Biochemist: What are we looking at?

Structural biologist: The target is the MD-2-related lipid-recognition domain-containing protein of the stable fly, Stomoxys calcitrans, or perhaps one domain of it. Proteins of this family typically bind lipids. The binder is a 63-residue miniprotein. Every structure and every effect discussed here is computed; no experiment has tested any of them.

Biochemist: Here are the two starting sequences.
Target: MQQLTIFKTLLIFLFVIQENSCRQLKMKQLECLTYDPEYAKFDLCELDTSLRNNPTLSIAIRLLTIPVTNINLRVEFGLLGSSPPIIVLNNSWDGCAFLKSRKSNKVFGRLYRYIAPYTNLNHSCPINHDVIIKNLTVAEGGSALAMLGGEFVAKVYAASDGKTRISIKVTSSY
Starting binder: MSEQERLKRFVESLVREYPSDSPDKEIARRLLRVLEVFNFEDDEFMLEIYRKIAEELEERLKQ

In silico complex, binder last:
């Protein structure tokens, strides 16, 4: 009986590992909004789902008011499987301070690591160019998040000079 | 007792207290399963995520 329990636990673990080692987070919906078209516009806001298990995200933000010298980022992350959704992050921090010292925020630093290879936003403020994310994919599967299941939403609001300028929302599932 | 073990016991109580027809009970069960299967003792970020889920579930139960 103890041997059977250990065997069942091992089988569940191996099943989870195999499924998650081949799974990626499936981005399902992308929404880009501008609240101030004179400040910023989206030249590109695309989610490519032609590879069912490897969607990619591309965003181009045209900055019409430069230089950008201050950024407040607010990130919301939550689960959509309940009503209302369960919000597990709703945090703000100084984007320019983060770009100057990537270790200044451990939470955003961990999230930024997944975006960093795909973006030209890799230097400190001021920002004098369009902001690009190209063909972002999440290569690492979260085996624990896959077991938690359901749909997830991430929304980023970027504010400058005390006004929210844009938001980007991604809905995903495993 | 570790932070993960405290969180696991907290989620266990939520699973017991939620009505069986609540969609949020299923979220609590899945969270408990995650805490039983995976080790997050050195992963403060993920423990914070799971703690916030559990805290929201408790808040909803009290309503």
């Amino acid at each position: 009986m103890q041997q059977l329990t250990i065997f069942k636990t091992l089988l569940i673990f191996l099943f989870v590992i195999q499924e998650n080692s081949c799974r990626q987070l499936k981005m399902k919906q992308l929404e880009c909004l501008t609240y101030d078209p004179e400040y910023a516009k989206f030249d590109l806001c695309e989610l490519d789902t032609s590879l069912r298990n490897n969607p990619t995200l591309s965003i181009a933000i045209r900055l019409l008011t430069i230089p950008v010298t201050n950024i407040n980022l607010r990130v919301e992350f939550g689960l959509l499987g309940s009503s209302p959704p369960i919000i597990v992050l709703n945090n703000s921090w100084d984007g320019c301070a983060f770009l100057k010292s990537r270790k200044s925020n451990k939470v955003f630093g961990r999230l930024y690591r997944y975006i960093a290879p795909y973006t030209n936003l890799n230097h400190s403020c001021p920002i004098n160019h369009d902001v690009i994310i190209k063909n972002l994919t999440v290569a690492e599967g979260g085996s624990a998040l896959a077991m938690l299941g359901g749909e997830f939403v991430a929304k980023v609001y970027a504010a400058s000079d005390g006004k929210t300028r844009i938001s980007i929302k991604v809905t995903s599932s495993y | 007792m570790s932070e993960q073990e405290r969180l696991k016991r907290f989620v266990e109580s939520l699973v017991r207290e939620y009505p069986s027809d609540s969609p949020d009970k299923e979220i609590a069960r899945r969270l408990l399963r995650v805490l039983e299967v995976f080790n997050f003792e050195d992963d403060e970020f993920m423990l914070e995520i799971y703690r916030k889920i559990a805290e929201e579930l408790e808040e909803r139960l009290k309503q």

Biochemist: What does the site look like?

Structural biologist: It is mostly greasy. Target L79, I86 and V88 lie on strands, and target A144, L145, M147 and L148 on a helix. Another helix brings V107, L111 and the positively charged R110, and loops around S82 and G149 fill in the edges. The binder presents two helices and the loop between them. V34, on helix 2, lies against A144, M147 and L148; F38, in the loop, covers S143, A144 and M147; I53, on helix 3, faces the strands. Binder D43 forms a salt bridge with target R110.

Biochemist: Take helix 3 first. E56 rests against target I86. What does E56D do?

Structural biologist: It is predicted to leave binding about the same, so the working design keeps E56. D56 still touches I86. Nearby, I53 loses target L79 while I27 gains S82. Aspartate keeps the negative charge on a shorter side chain, which probably explains why so little changes.

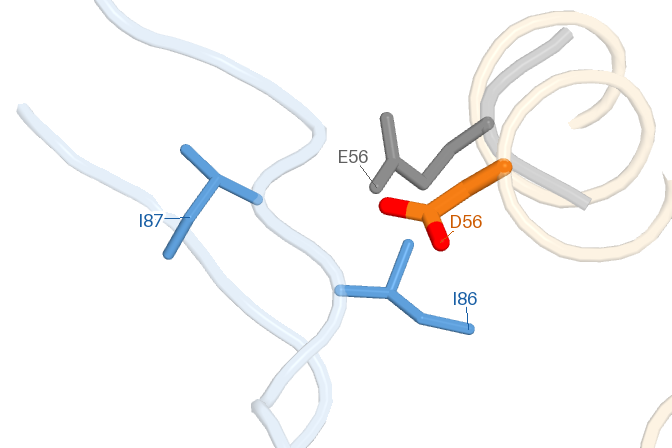
Close-up of E56D with target residues I86 and I87; the old side chain is gray, the new one orange and the target blue. Dashes in these pictures mark polar contacts in a single prediction; the description keeps to bonds found in a majority of the models.

Biochemist: Next is a double mutant, R33Y with M46F. R33 contacts target M147, and M46 contacts L145.

Structural biologist: It is predicted to diminish binding, and neither substitution is kept. Y33 still reaches M147, and F46 adds G141 to L145. However, V34 loses A144 and L148, and V37 loses M147. The new aromatic rings may disturb the neighboring valines, but the pair can't tell us which substitution is responsible.

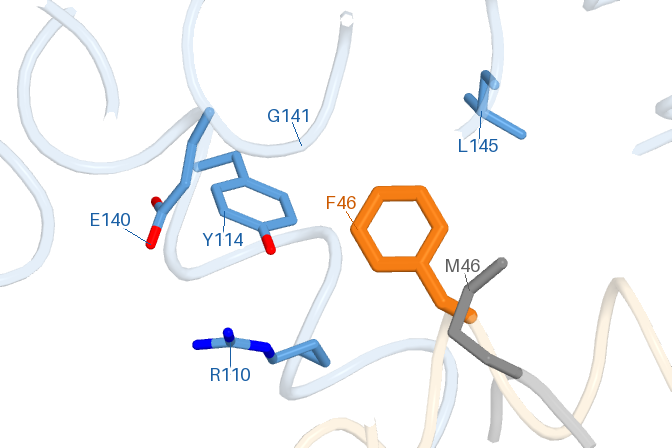
Close-up of M46F with target residues R110, Y114, E140, G141 and L145.

Biochemist: K52 lies along target V88. What about K52W?

Structural biologist: Predicted binding is diminished, so K52 stays. W52 keeps V88 and adds L89, yet neighboring I53 loses I86. The bulky ring possibly gains its own contact at its neighbor's expense.

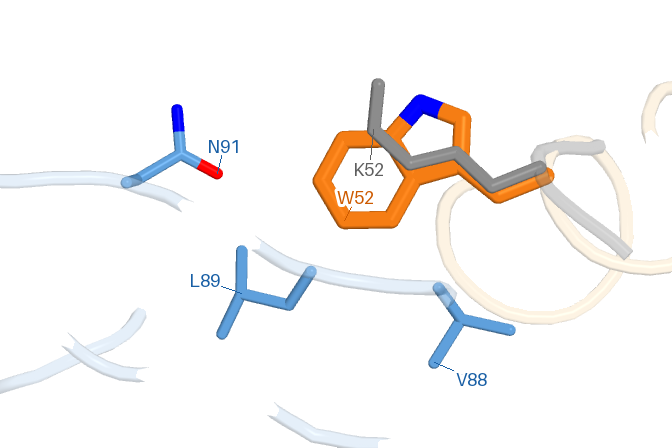
Close-up of K52W with target residues V88, L89 and N91.

Biochemist: Now the loop. F38 covers target S143, A144 and M147. How does F38H fare?

Structural biologist: There is no clear change in predicted binding, and F38 is retained. H38 touches only M147, and V34 loses A144 and L148. Against that, D24 gains a hydrogen bond to S82, and Y50 gains one to the backbone of A144. These new polar contacts may offset the lost packing.

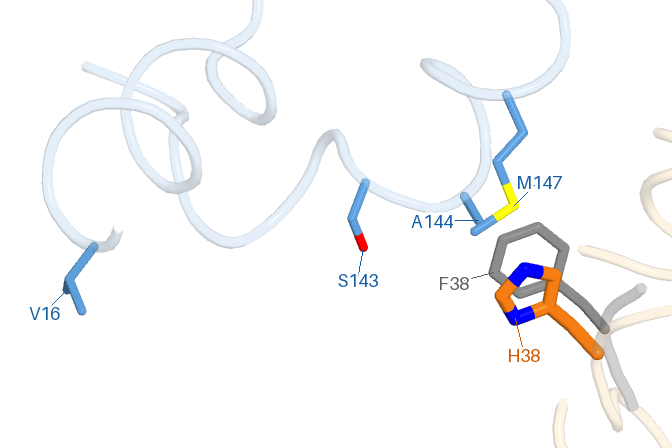
Close-up of F38H with target residues V16, S143, A144 and M147.

Biochemist: V34 sits in the middle of helix 2, against target A144, M147 and L148. Try V34M.

Structural biologist: This mutant is predicted to diminish binding, and the working design keeps V34. M34 holds A144 and M147 but loses L148. R33 and V37 both lose M147, although D24 and Y50 gain hydrogen bonds to S82 and the A144 backbone. Methionine is longer and more flexible than valine, so it may fit less neatly here.

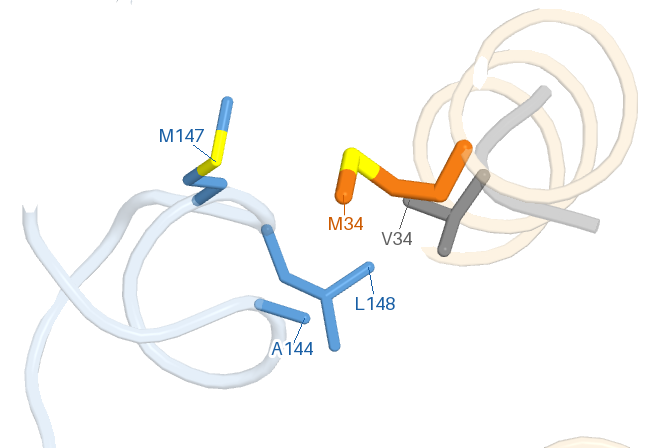
Close-up of V34M with target residues A144, M147 and L148.

Biochemist: One turn earlier, R30 lies against target L148. What happens with R30F?

Structural biologist: Binding is predicted to be strongly diminished, so R30 remains. The model finds no reliable placement for this mutant, which leaves no new contacts to interpret. F30 gives up a positive charge for a greasy ring, but the old contact with L148 doesn't explain so large a loss.

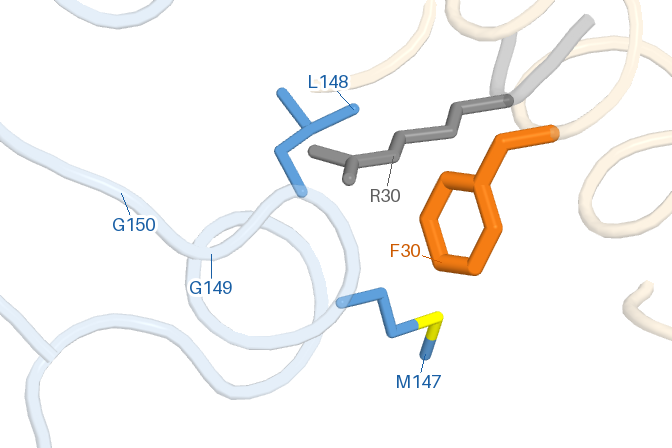
Close-up of R30F with target residues M147, L148, G149 and G150.

Biochemist: Another pair: L31F and D43S. L31 only grazes target L148, while D43 holds the salt bridge to R110.

Structural biologist: Together they are predicted to diminish binding severely, and both are dropped. Again the binder has no dependable position on the target. Serine carries no charge and can't keep the salt bridge, which may contribute. Still, L31F changes at the same time, so the blame can't be assigned.

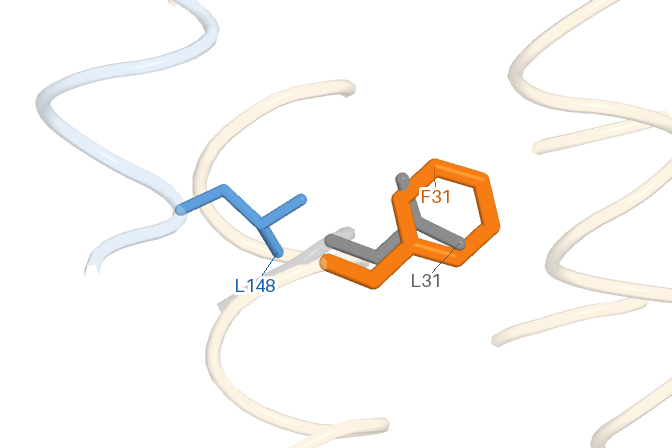
Close-up of L31F with target residue L148.

Biochemist: Back to position 38, with F38Q.

Structural biologist: Predicted binding is essentially unchanged, and F38 stays in the working design. Q38 keeps M147 but loses S143 and A144. R33 also loses M147, and V34 loses A144. The contacts don't show what makes up for this.

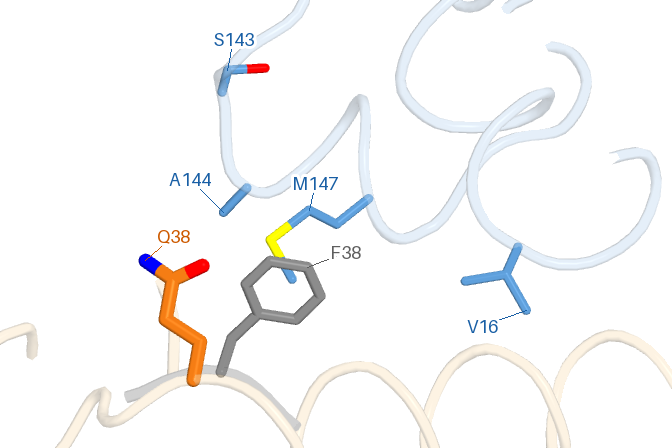
Close-up of F38Q with target residues V16, S143, A144 and M147.

Biochemist: I53 meets target L79, I86 and V88. What does I53L do?

Structural biologist: It is predicted to boost binding, so L53 enters the working design. It keeps all three strand contacts and adds L148 on the helix. D24 now hydrogen-bonds to S82 and R60 touches I86, while R33 loses M147. The extra greasy contact with L148 is a plausible reason for the gain.

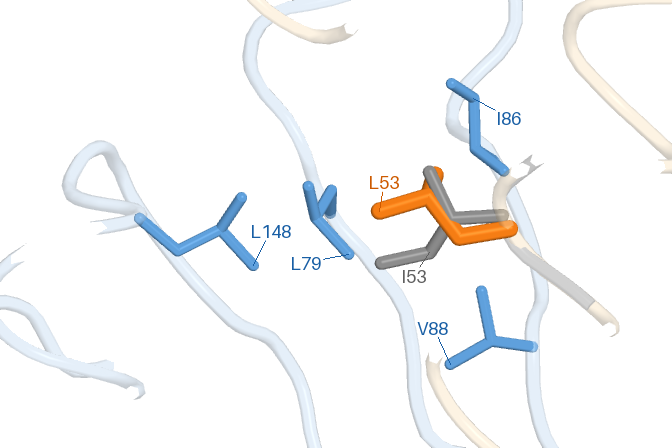
Close-up of I53L with target residues L79, I86, V88 and L148.

Biochemist: On that design, combine I49M with L53A. I49 contacts target V88 and L89.

Structural biologist: The pair is predicted to diminish binding, so I49 and L53 both stay. M49 keeps V88 and trades L89 for F77. A53 merely skims I86 and V88, and has lost L79 and L148. Alanine's small side chain gives up much of the greasy contact, a likely cost, but the result belongs to the pair.

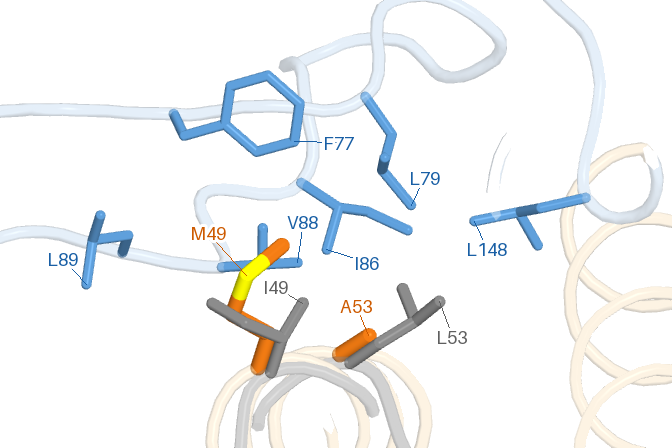
Close-up of L53A and I49M with target residues F77, L79, I86, V88, L89 and L148.

Biochemist: Position 38 again, on the design with L53: F38M.

Structural biologist: Predicted binding is strongly diminished, and F38 is kept. No trustworthy pose emerges, so M38's contacts can't be read. Methionine is greasy, as phenylalanine is, and nothing in F38's old contacts with S143, A144 and M147 explains the size of the drop.

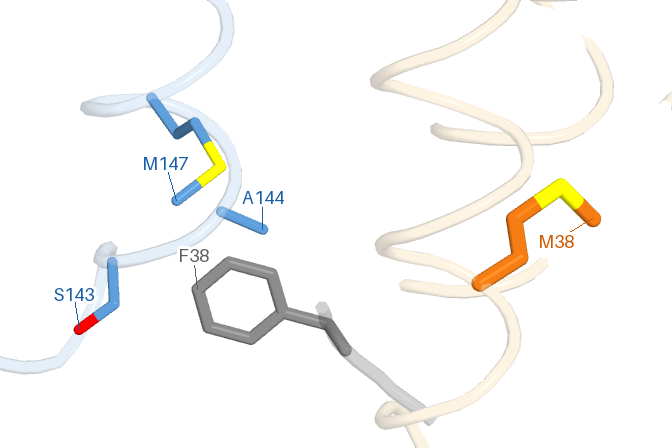
Close-up of F38M, laid onto the earlier design's pose, with target residues S143, A144 and M147.

Biochemist: Now P23G with L53A. P23, at the start of helix 2, brushes target G81, and L53 still spans L79, I86, V88 and L148.

Structural biologist: This pair is predicted to boost binding, and the working design takes on both G23 and A53. G23 lightly touches G81 and S82, while A53 has only slight contact with L79, I86 and V88. Elsewhere, I27 reaches I86, L31 reaches L148, and R30 swaps its packing on L148 for a hydrogen bond to the backbone of G149. V34 loses A144 and V37 loses M147. Glycine is more flexible than proline, which may help helix 2 settle, but neither substitution can claim the gain alone.

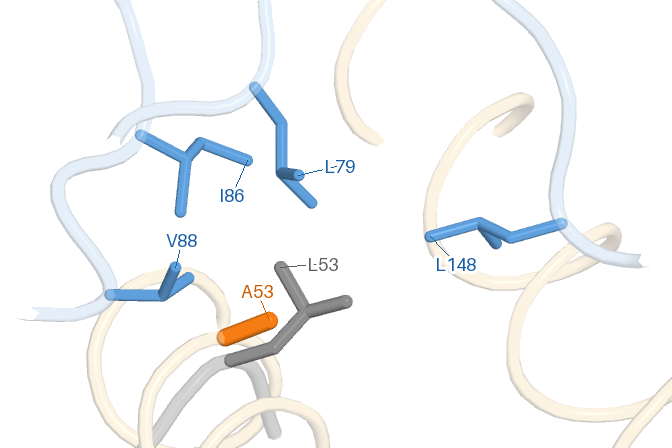
Close-up of L53A with target residues L79, I86, V88 and L148.

Biochemist: On this design, Y50 hydrogen-bonds to the backbone of target A144 and lies against A144 and L148. What about Y50G?

Structural biologist: Binding is predicted to diminish, so Y50 stays. G50 has no side chain and makes no lasting contact with the target. I27, R30 and R33 gain contacts with G81, L148 and M147, but these don't appear to compensate for the missing ring.

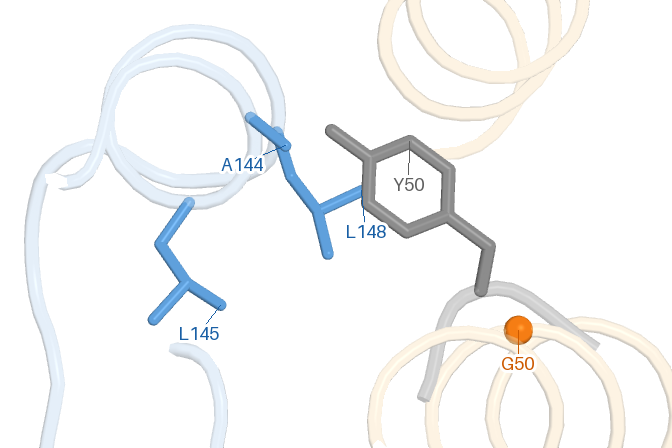
Close-up of Y50G with target residues A144, L145 and L148.

Biochemist: Then F38M once more, now alongside G23 and A53.

Structural biologist: Here it is predicted to boost binding, and M38 joins the working design. It keeps the contacts of F38 with S143, A144 and M147, and V34 regains A144. The same substitution fared very differently beside P23 and L53, so its effect seems to depend on the surrounding design. The contacts don't reveal why.

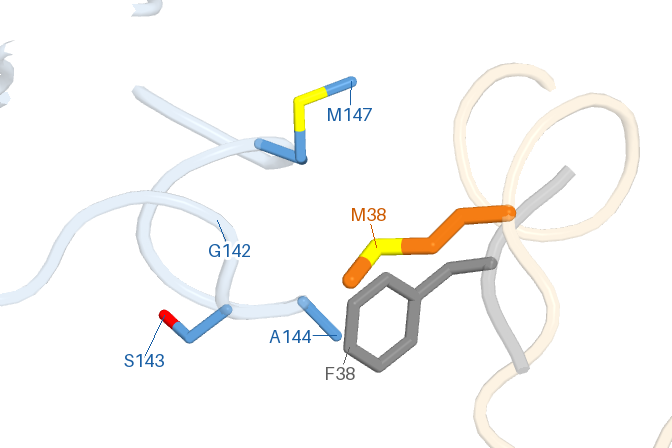
Close-up of F38M with target residues G142, S143, A144 and M147.

Biochemist: Two conservative changes together: Y50F and R51K. R51 makes no steady contact with the target.

Structural biologist: Predicted binding stays about level, and Y50 and R51 are kept. F50 loses the hydrogen bond to the A144 backbone but still lies against A144 and L148. K51, like R51, stays off the target. The retained aromatic ring probably matters more than the hydroxyl, though the paired change leaves some doubt.

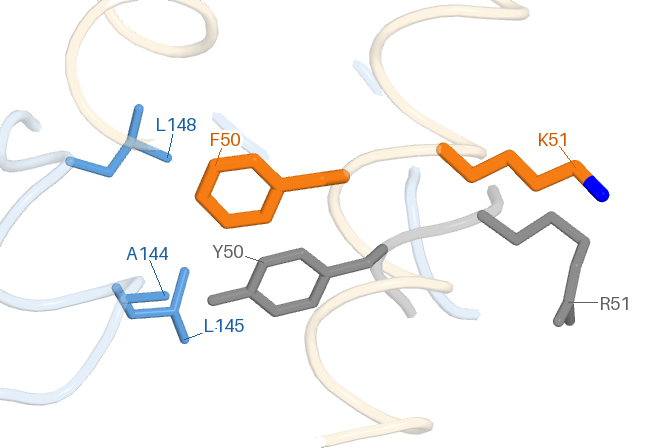
Close-up of Y50F and R51K with target residues A144, L145 and L148.

Biochemist: I49 rests on target V88. Does I49L change anything?

Structural biologist: Yes, it is predicted to diminish binding, so I49 stays. L49 still touches V88, but V34 loses A144 and L148, and Y50 loses A144. Leucine is the same size as isoleucine but branches farther from the backbone, and that change of shape may unsettle the neighbors.

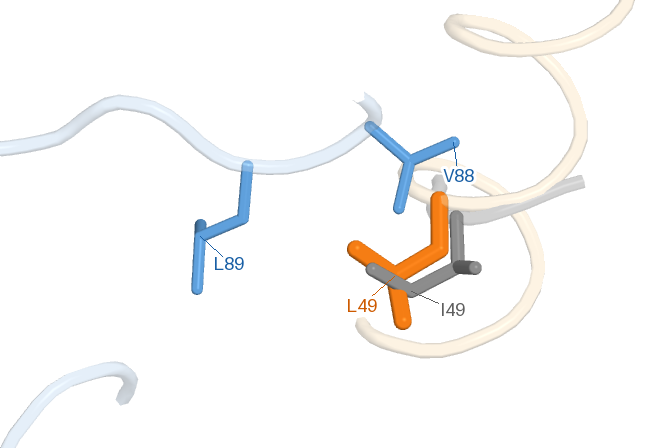
Close-up of I49L with target residues V88 and L89.

Biochemist: V34M returns, this time beside M38.

Structural biologist: The prediction is a large loss of binding, and V34 is retained. M34 again misses L148 while holding A144 and M147. M38 loses S143 and A144, and R30 loses its hydrogen bond to the L148 backbone, though it now touches G149. A longer side chain at 34 may crowd M38.

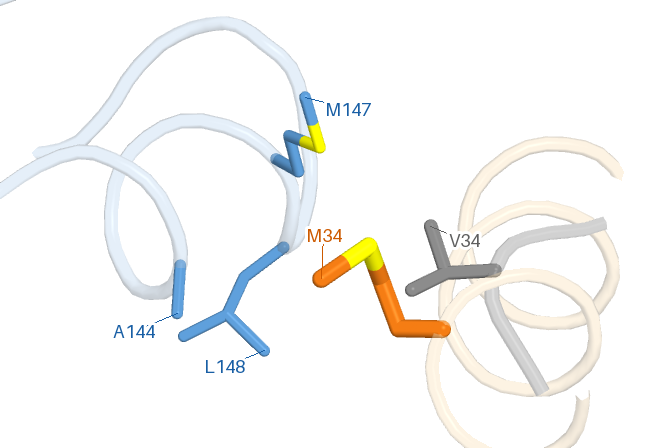
Close-up of V34M with target residues A144, M147 and L148.

Biochemist: And F45K? F45 covers target V107, R110 and L111.

Structural biologist: It is predicted to diminish binding greatly, so F45 stays. K45 keeps none of those contacts; V34 and Y50 also lose A144, and M46 loses L145. Lysine replaces a greasy ring with a positive charge near positively charged R110, a likely source of trouble.

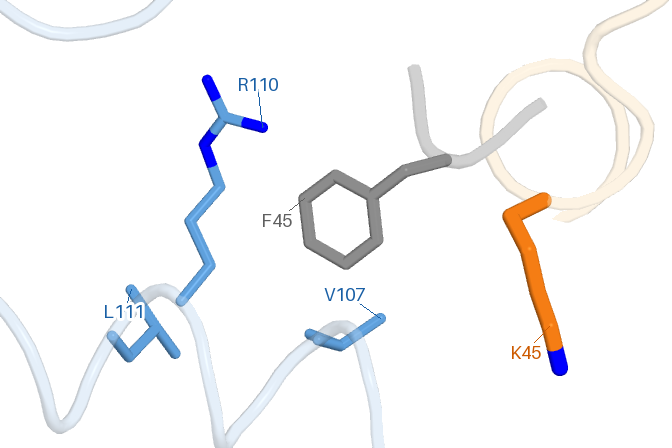
Close-up of F45K with target residues V107, R110 and L111.

Biochemist: So where does the working design end up?

Structural biologist: The best design overall carries P23G, F38M and, at position 53, alanine in place of the original isoleucine. Its predicted binding is far better than the starting design's, and its modelled interface is confident.
Final binder: MSEQERLKRFVESLVREYPSDSGDKEIARRLLRVLEVMNFEDDEFMLEIYRKAAEELEERLKQ

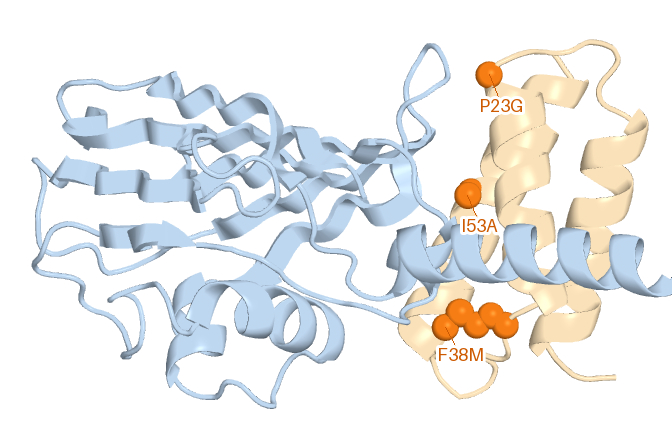
The whole final complex, with the target pale blue, the binder pale orange and the side chains that differ from the start shown as orange spheres.

Biochemist: What does this target want from a binder?

Structural biologist: The predictions favor a greasy, closely fitted center. Against A144, M147 and L148, they favor valine at 34; methionine does worse there in both settings. At 50 they favor an aromatic ring, with tyrosine and phenylalanine looking similar. Isoleucine suits 49, facing V88: leucine does worse, and so does methionine, though only alongside L53A. Phenylalanine at 45 should cover V107, R110 and L111, and lysine is a poor replacement.

Biochemist: And the less certain positions?

Structural biologist: At 38, methionine is favored only with G23 and A53 present; in the original setting, histidine and glutamine do about as well as phenylalanine. At 53, leucine improves on isoleucine, and alanine helps only when paired with P23G. Keep arginine at 30, and avoid tryptophan at 52. An acid at 43 makes sense opposite R110, but D43S was never separated from L31F. At 56, either acid serves. Above all, judge a substitution by what its neighbors keep as well as by what it touches itself.